A tyrosine on one of the target's helices lies among aromatic neighbors, in a site bordered by strands, loops and charged side chains. The target is UPF0225 protein CV_3559 from Chromobacterium violaceum, and its designed partner is a 91-residue minibinder.

Target sequence: MKSKKQARAACPCGGGELAACCGRYLGPDASPAPTAQALMRSRYSAYALGLEDYLLATWHPSTRPEALHLDEDAGVVKWIGLEVKRCEAGSERDAEGVVEFVARCKVGGKAERMHETSRFLREDGRWYYVSGLVA

Starting binder sequence: MSTFKDFAFELLSKRKKGKKVDKDKLNVEEYGLTPQEAFKEGLKFLKKQLKKGKLDEESAIEFAKEAAKILQMDSMYVILKVKKVVKRVLR

The predicted pose of the binder on its target:
């Protein structure tokens, strides 16, 4: 397995090379995601890459779990696709945003489809995931 | 067959000792539970049903989707945890 895989990896969200896509937001010195959609995509990528600290840091405190324990879930689910279907608000200057998406994963050789409409809030210049909404 | 909706209705009914629970509005916080606590109990129930052969992997995935919807929890997180339980039971 070549170590170059990480430096040239495709972004799990489907937006191109990781470093030029969600990787802009995932690193320790990275800028915050500028829109609700960018945050949603980066959180999908964080699930795919097992980046627990990023997920907790971008979770709104009102709904944030105490811990995720993603290290215990290694190899259980493989995230294989993301389709953003709709965005309502969530721009750089909005206080709220809604993103509807389909995330696809594979477990035991079978593809599964997760369809969610998610609510986001921008506080102190940063976007946070709040909850899944029933559309 | 057991759904997350039926499980949650039973869970909340037991916490209020026969008080009326609206099955169309299962708000666990009104009964002193966080969504995370209710989900943890749901995982215990799921594990038991899988071990008894009363649920299979396909029904466990639907259980996860219902749980995420009813509890308004992150569906990617929910499916990860449910699939972990399935893998442990059906390994």
């Amino acid at each position: 397995m070549k170590s170059k895989k990480q430096a040239r990896a495709a972004c799990p969200c489907g937006g191109g090379e990781l470093a030029a896509c969600c990787g802009r937001y995932l690193g320790p010195d990275a800028s915050p995601a500028p829109t609700a959609q960018a945050l949603m995509r980066s959180r999908y990528s964080a699930y795919a890459l097992g980046l627990e600290d990023y997920l907790l840091a971008t979770w709104h405190p009102s709904t944030r779990p105490e811990a995720l324990h993603l290290d215990e879930d290694a190899g259980v689910v493989k995230w294989i696709g993301l389709e953003v279907k709709r965005c309502e608000a969530g721009s750089e200057r909005d206080a709220e945003g809604v993103v509807e998406f389909v995330a696809r994963c594979k477990v035991g050789g079978k593809a599964e489809r997760m369809h969610e409409t998610s609510r986001f809030l921008r506080e102190d210049g940063r976007w946070y995931y709040v909850s899944g909404l029933v559309a | 067959m057991s759904t997350f909706k039926d499980f949650a209705f039973e869970l909340l009914s037991k916490r209020k000792k026969g008080k009326k629970v609206d099955k169309d509005k299962l708000n666990v916080e009104e009964y002193g539970l966080t969504p995370q606590e209710a989900f943890k109990e749901g995982l215990k129930f799921l594990k038991k049903q899988l071990k008894k052969g009363k649920l299979d992997e396909e029904s466990a995935i639907e259980f996860a989707k219902e749980a995420a919807k009813i509890l308004q929890m992150d569906s990617m997180y929910v499916i990860l945890k449910v699939k972990k339980v399935v893998k442990r039971v059906l390994r």

That tyrosine is target Y47. The binder faces it with helix 4 and the preceding loop, while helix 3 lies against the target's strands and helix 2 reaches a target loop. All structures and binding outcomes here are computational estimates, and none has been measured. Each design makes one substitution in the parent, meaning the best sequence so far. Substitutions are always in the binder, and target residues are marked as such.

With I79F, in helix 4, predicted binding is essentially unchanged. Isoleucine rests against target W79 and M114, whereas phenylalanine keeps only the methionine contact. The larger side chain brings no evident benefit, and the starting sequence remains the parent.

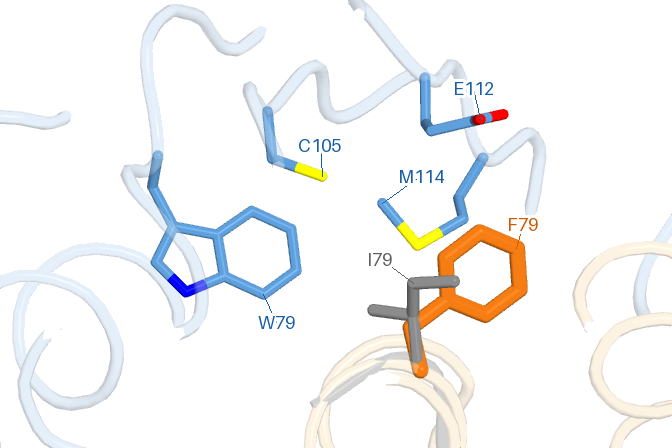
I79F near target W79 and M114, with the old side chain in gray, the new one in orange and target residues in blue. The close-ups each come from a single predicted structure, whose polar contacts are dashed; the text goes by what most predictions agree on, which may be fewer bonds.

Y77T, also in helix 4, is predicted to bind far worse. The binder's tyrosine lies against target Y47 and L68, and threonine replaces that packing with a hydrogen bond to target Y47. A small polar group seems a poor exchange for a broad ring, so the parent keeps Y77.

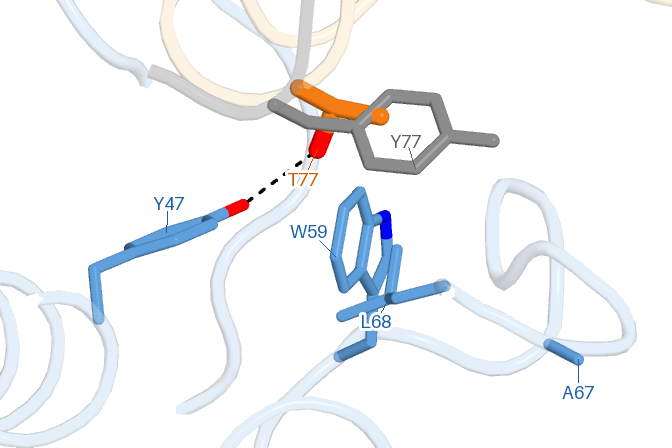
Y77T beside target Y47, W59 and L68.

For M76W, predicted affinity is much lower. This helix 4 methionine sits in a pocket formed by target Y44, Y47, W79, F101 and A103. The tryptophan design yields no reliable pose, so its contacts cannot be described. A rigid double ring plausibly fails to fit where a flexible chain can, and methionine stays.

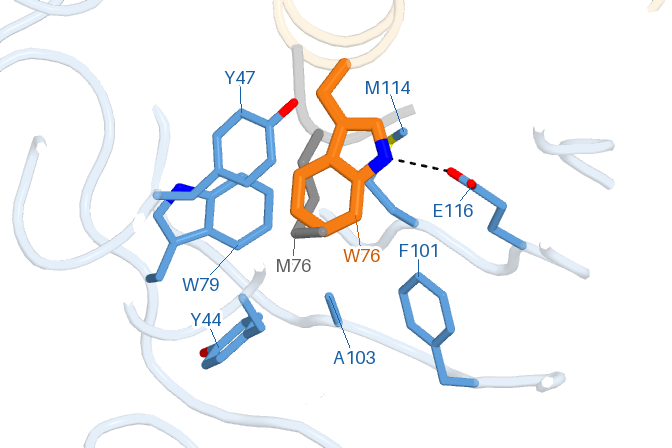
M76W among target Y44, Y47, W79, F101 and A103.

D74V, in the loop before helix 4, probably reduces predicted binding. Aspartate forms a salt bridge with target R43 and hydrogen bonds with target Y47 and Y129. Valine still touches the surrounding aromatic rings but loses these polar links, which may outweigh any relief from removing a negative charge near target E116. The parent retains D74.

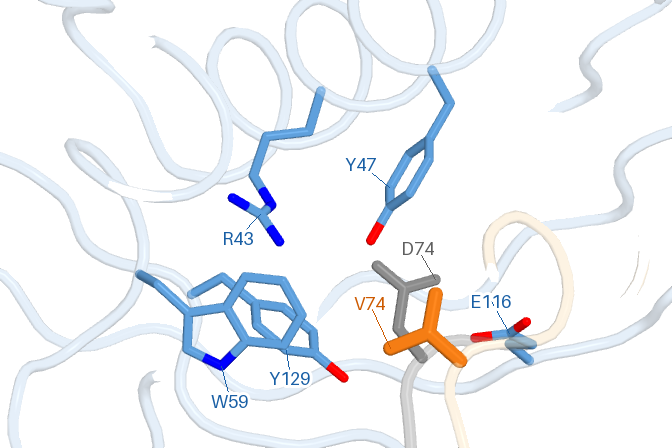
D74V with target R43, Y47, W59, E116 and Y129.

K84R, in helix 4, is predicted to bind better. Lysine leans on target V76, while arginine lies along target E72 and forms salt bridges with both target E72 and D73. Its broad, charged tip likely suits these adjacent acids. Binder L80 also gains contact with target D73, and this design becomes the parent.

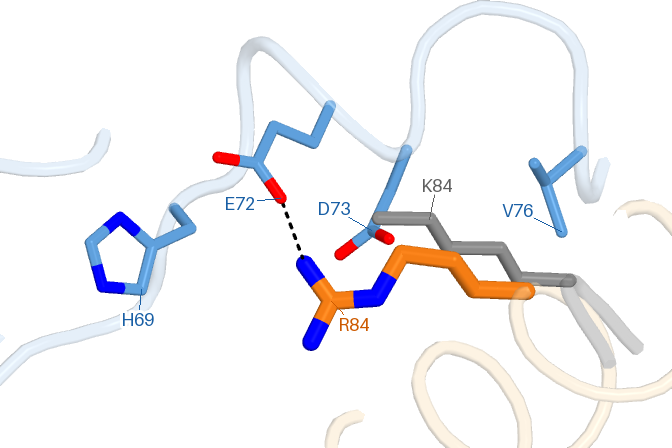
K84R near target E72, D73 and V76.

E57Q, in helix 3, leaves predicted affinity about where it was. Glutamate only grazes target V107 and G108, and glutamine adds a hydrogen bond to the backbone of that valine. At the edge of an interface, such a bond may do little more than replace one to water. The substitution is not kept.

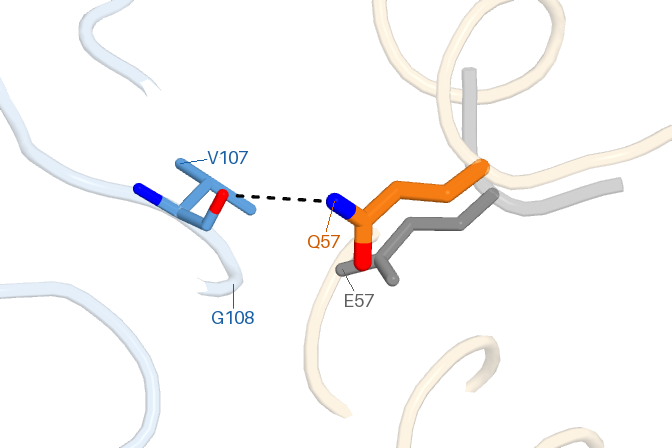
E57Q next to target V107 and G108.

R84H is expected to hurt slightly. Histidine touches target D71 and V76 but gives up arginine's salt bridges to target E72 and D73. Being shorter and mostly uncharged, it is presumably a poorer match for this acidic patch, and arginine stays.

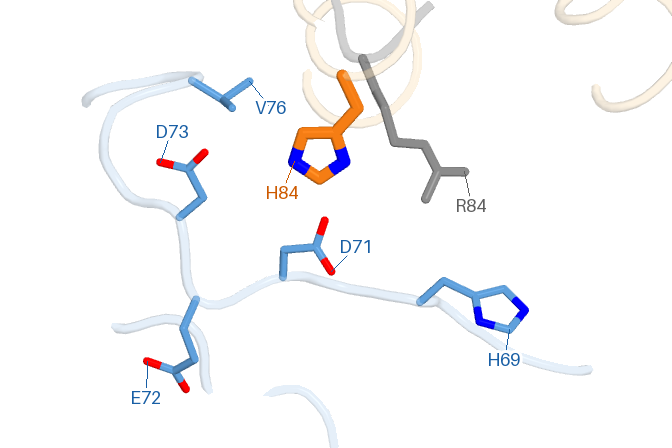
R84H with target D71, E72, D73 and V76.

Q72K, in the loop before helix 4, is computed to be neutral. Both residues contact target G132 and V134, and both make a backbone-to-backbone hydrogen bond with the glycine. A main-chain bond needs no particular side chain, which may explain the tolerance. The parent keeps glutamine.

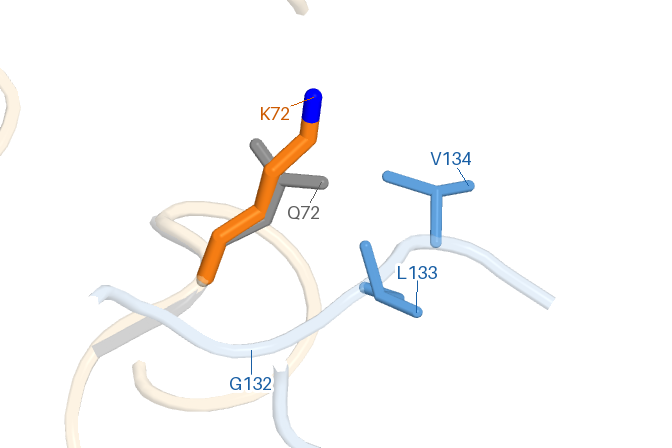
Q72K alongside target G132, L133 and V134.

With M76T, predicted binding is greatly reduced. Threonine still reaches target Y47 and W79, but loses methionine's contacts with target Y44, F101 and A103. Taken with the tryptophan result, this suggests a pocket that needs filling by a side chain of suitable length and shape. M76 is retained.

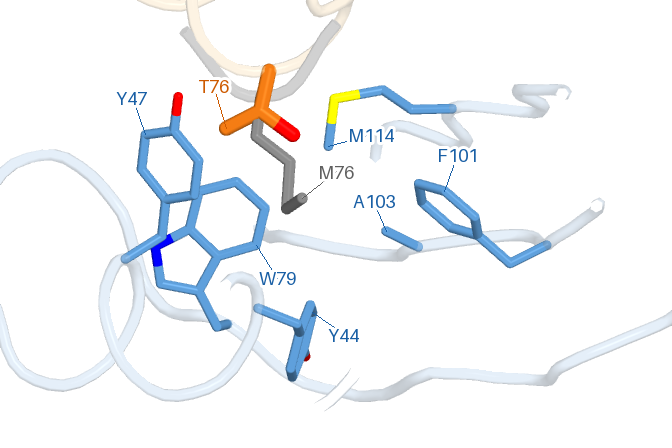
M76T among target Y44, Y47, W79, F101 and A103.

I61V, in helix 3, is predicted to bind about as well as the parent. Isoleucine touches target V107 and E112, and the shorter valine reaches only the latter. The missing methyl group appears to matter little, but its removal offers no advantage and is not carried forward.

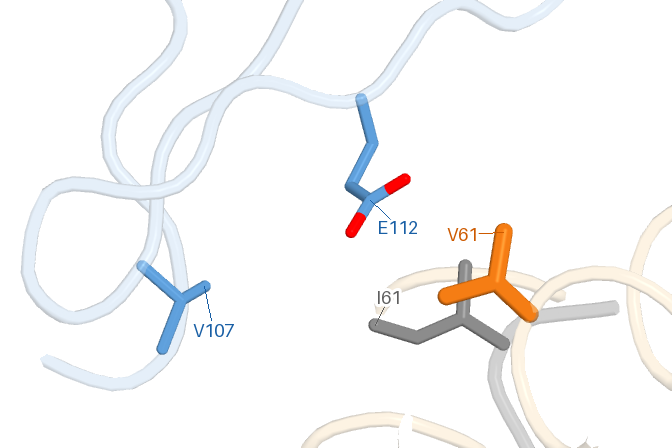
I61V facing target V107 and E112.

I79F, now made in the parent carrying R84, is computed to be unfavorable. The ring keeps target M114 and adds target V77, C105, V107 and E112, but again loses target W79, while binder K65 and Q72 shed some packing. The contacts do not clearly explain why the same substitution was neutral earlier. Touching more residues is evidently no guarantee of improvement, and isoleucine stays.

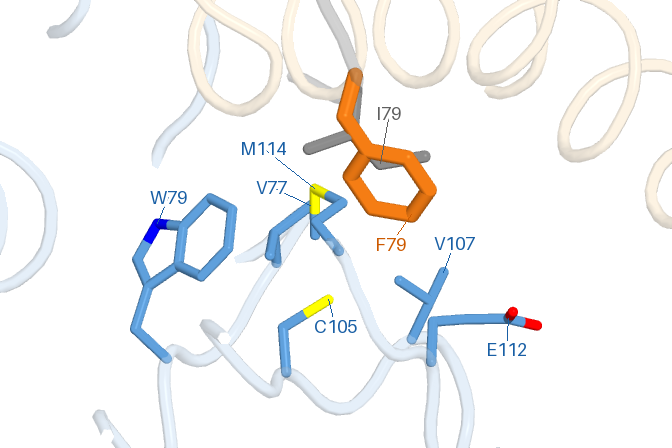
I79F amid target V77, W79, C105, V107, E112 and M114.

Predicted affinity is lower with R84F. Phenylalanine lies against target E72 and D73 but cannot form arginine's salt bridges, and binder Q72 loses its backbone bond to target G132. As with histidine, the result suggests that covering these acids is worth less than pairing with their charges. The parent is unchanged.

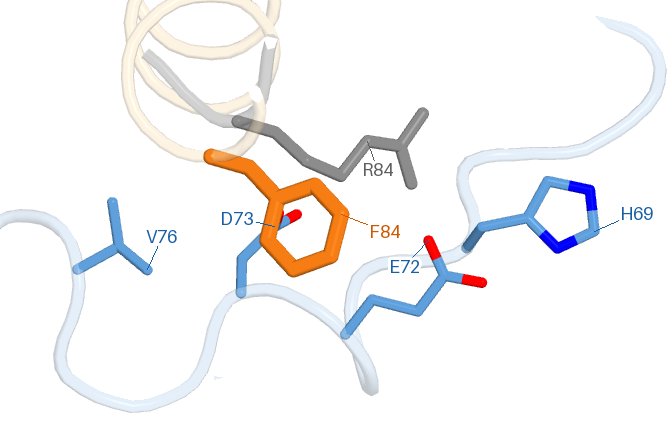
R84F beside target E72 and D73.

Q36H, in helix 2, is predicted to bind worse. Glutamine makes a hydrogen bond to the backbone of target T63, whereas histidine rests on target P65 without that bond. The ring may be unable to place a donor where the amide does, although contacts also shift elsewhere. Histidine is not adopted.

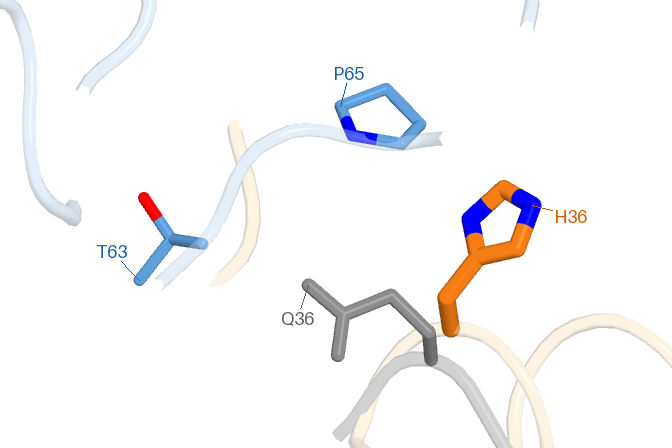
Q36H near target T63 and P65.

E58D, in helix 3, has no appreciable effect on predicted binding. In this parent, glutamate hardly reaches target K110, while aspartate forms a salt bridge with it. Binder K65 meanwhile loses its salt bridge to target E112, so the changes may cancel. Glutamate remains.

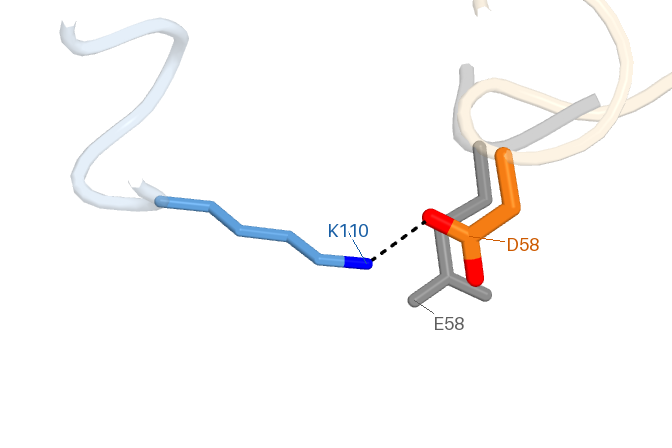
E58D opposite target K110.

R88N, in helix 4, is expected neither to help nor to hurt. Arginine's salt bridge to target E72 disappears, and asparagine finds no consistent partner. The bridge may be dispensable because binder R84 already engages the same acid. The parent keeps R88.

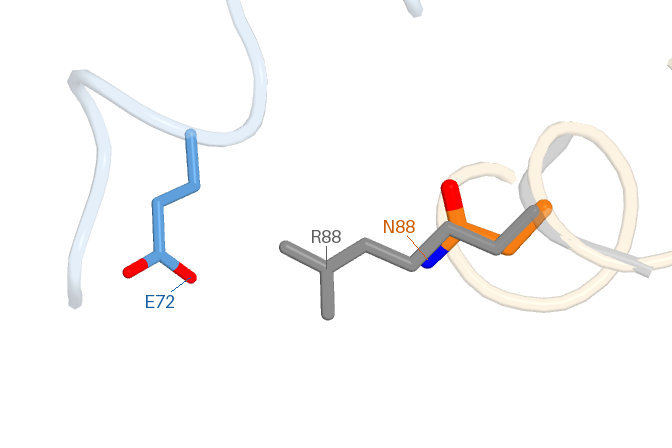
R88N and target E72.

With Q36N, predicted affinity is slightly higher. Asparagine preserves the hydrogen bond to the backbone of target T63 and also settles against target P65. Histidine offered the proline contact alone, so the shorter amide's advantage may lie in combining bond and packing. This design, carrying Q36N/K84R, becomes the parent.

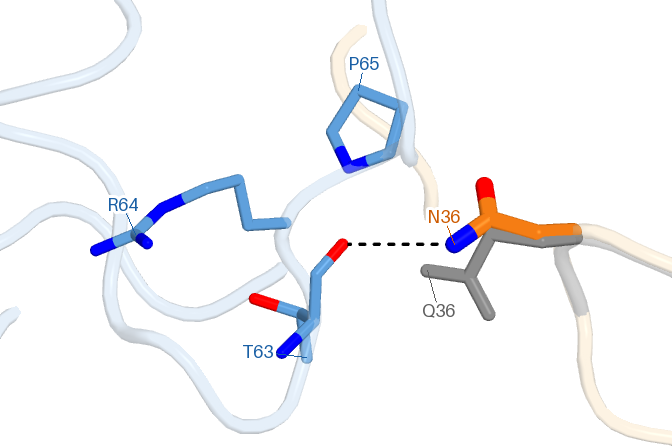
Q36N along target T63, R64 and P65.

K83M, in helix 4, improves predicted binding. Lysine lies among target V76, V77 and V107, and methionine keeps contact with the latter two. An uncharged, hydrophobic chain probably suits these valines better than one with a charged tip that prefers water. Binder L80 also gains contact with target W79, and the substitution joins the parent.

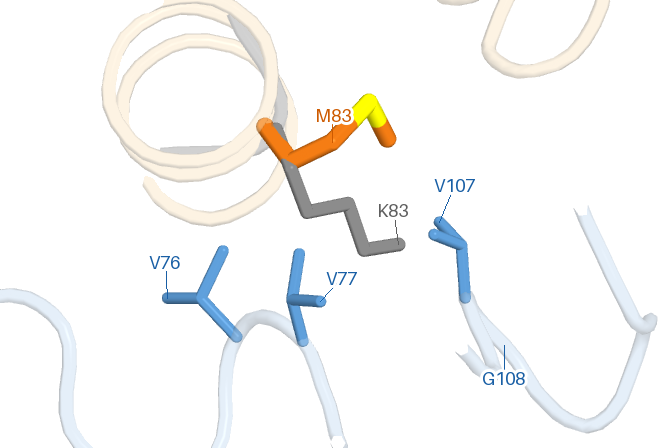
K83M among target V76, V77 and V107.

For I79L, predicted affinity is about the same. Leucine trades isoleucine's contact with target W79 for target V77 and M114. Exchanging one hydrophobic contact surface for another at equal side-chain size seems to be an even trade, so the parent stands.

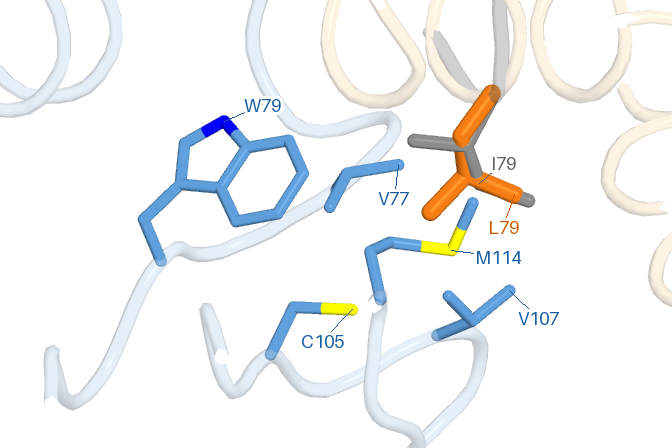
I79L near target V77, W79 and M114.

The best design of the series carries Q36N/K83M/K84R and is predicted to bind far better than the start, with a confidently modelled interface.

Its sequence is: MSTFKDFAFELLSKRKKGKKVDKDKLNVEEYGLTPNEAFKEGLKFLKKQLKKGKLDEESAIEFAKEAAKILQMDSMYVILKVMRVVKRVLR

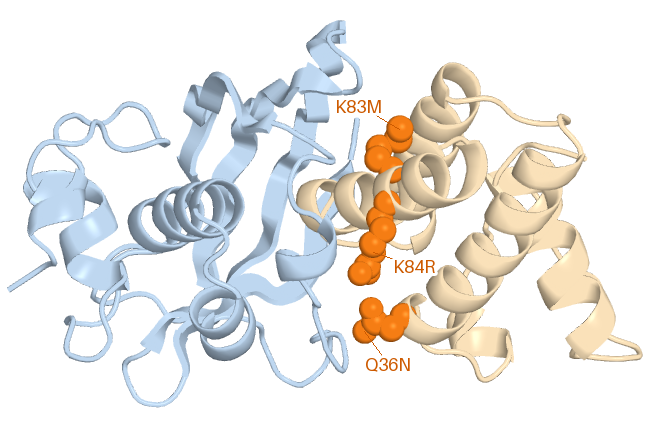
The whole final complex, with the target in pale blue, the binder in pale orange and the Q36N/K83M/K84R side chains as orange spheres.

The predictions favor a binder anchored by helix 4 on the aromatic surface around target Y47. Binder position 76 is best served by a long, flexible hydrophobic chain such as methionine, and position 77 by a broad ring such as tyrosine. Beside them, an aspartate at 74 is probably worth keeping for its links to target R43 and Y47.

Around that core, the predictions favor matching each patch's chemistry: arginine at binder position 84 for target E72 and D73, methionine at 83 for target V77 and V107, and, by a small margin, asparagine at 36 for target T63 and P65. Binder positions 57, 58, 61, 72 and 88 tolerate the substitutions tried, and 79 accepts isoleucine or leucine. The changes to avoid, by the same predictions, are above all a much bulkier or shorter residue at 76 and a small polar one at 77, followed by rings at 36, 79 or 84, even where they touch more of the target.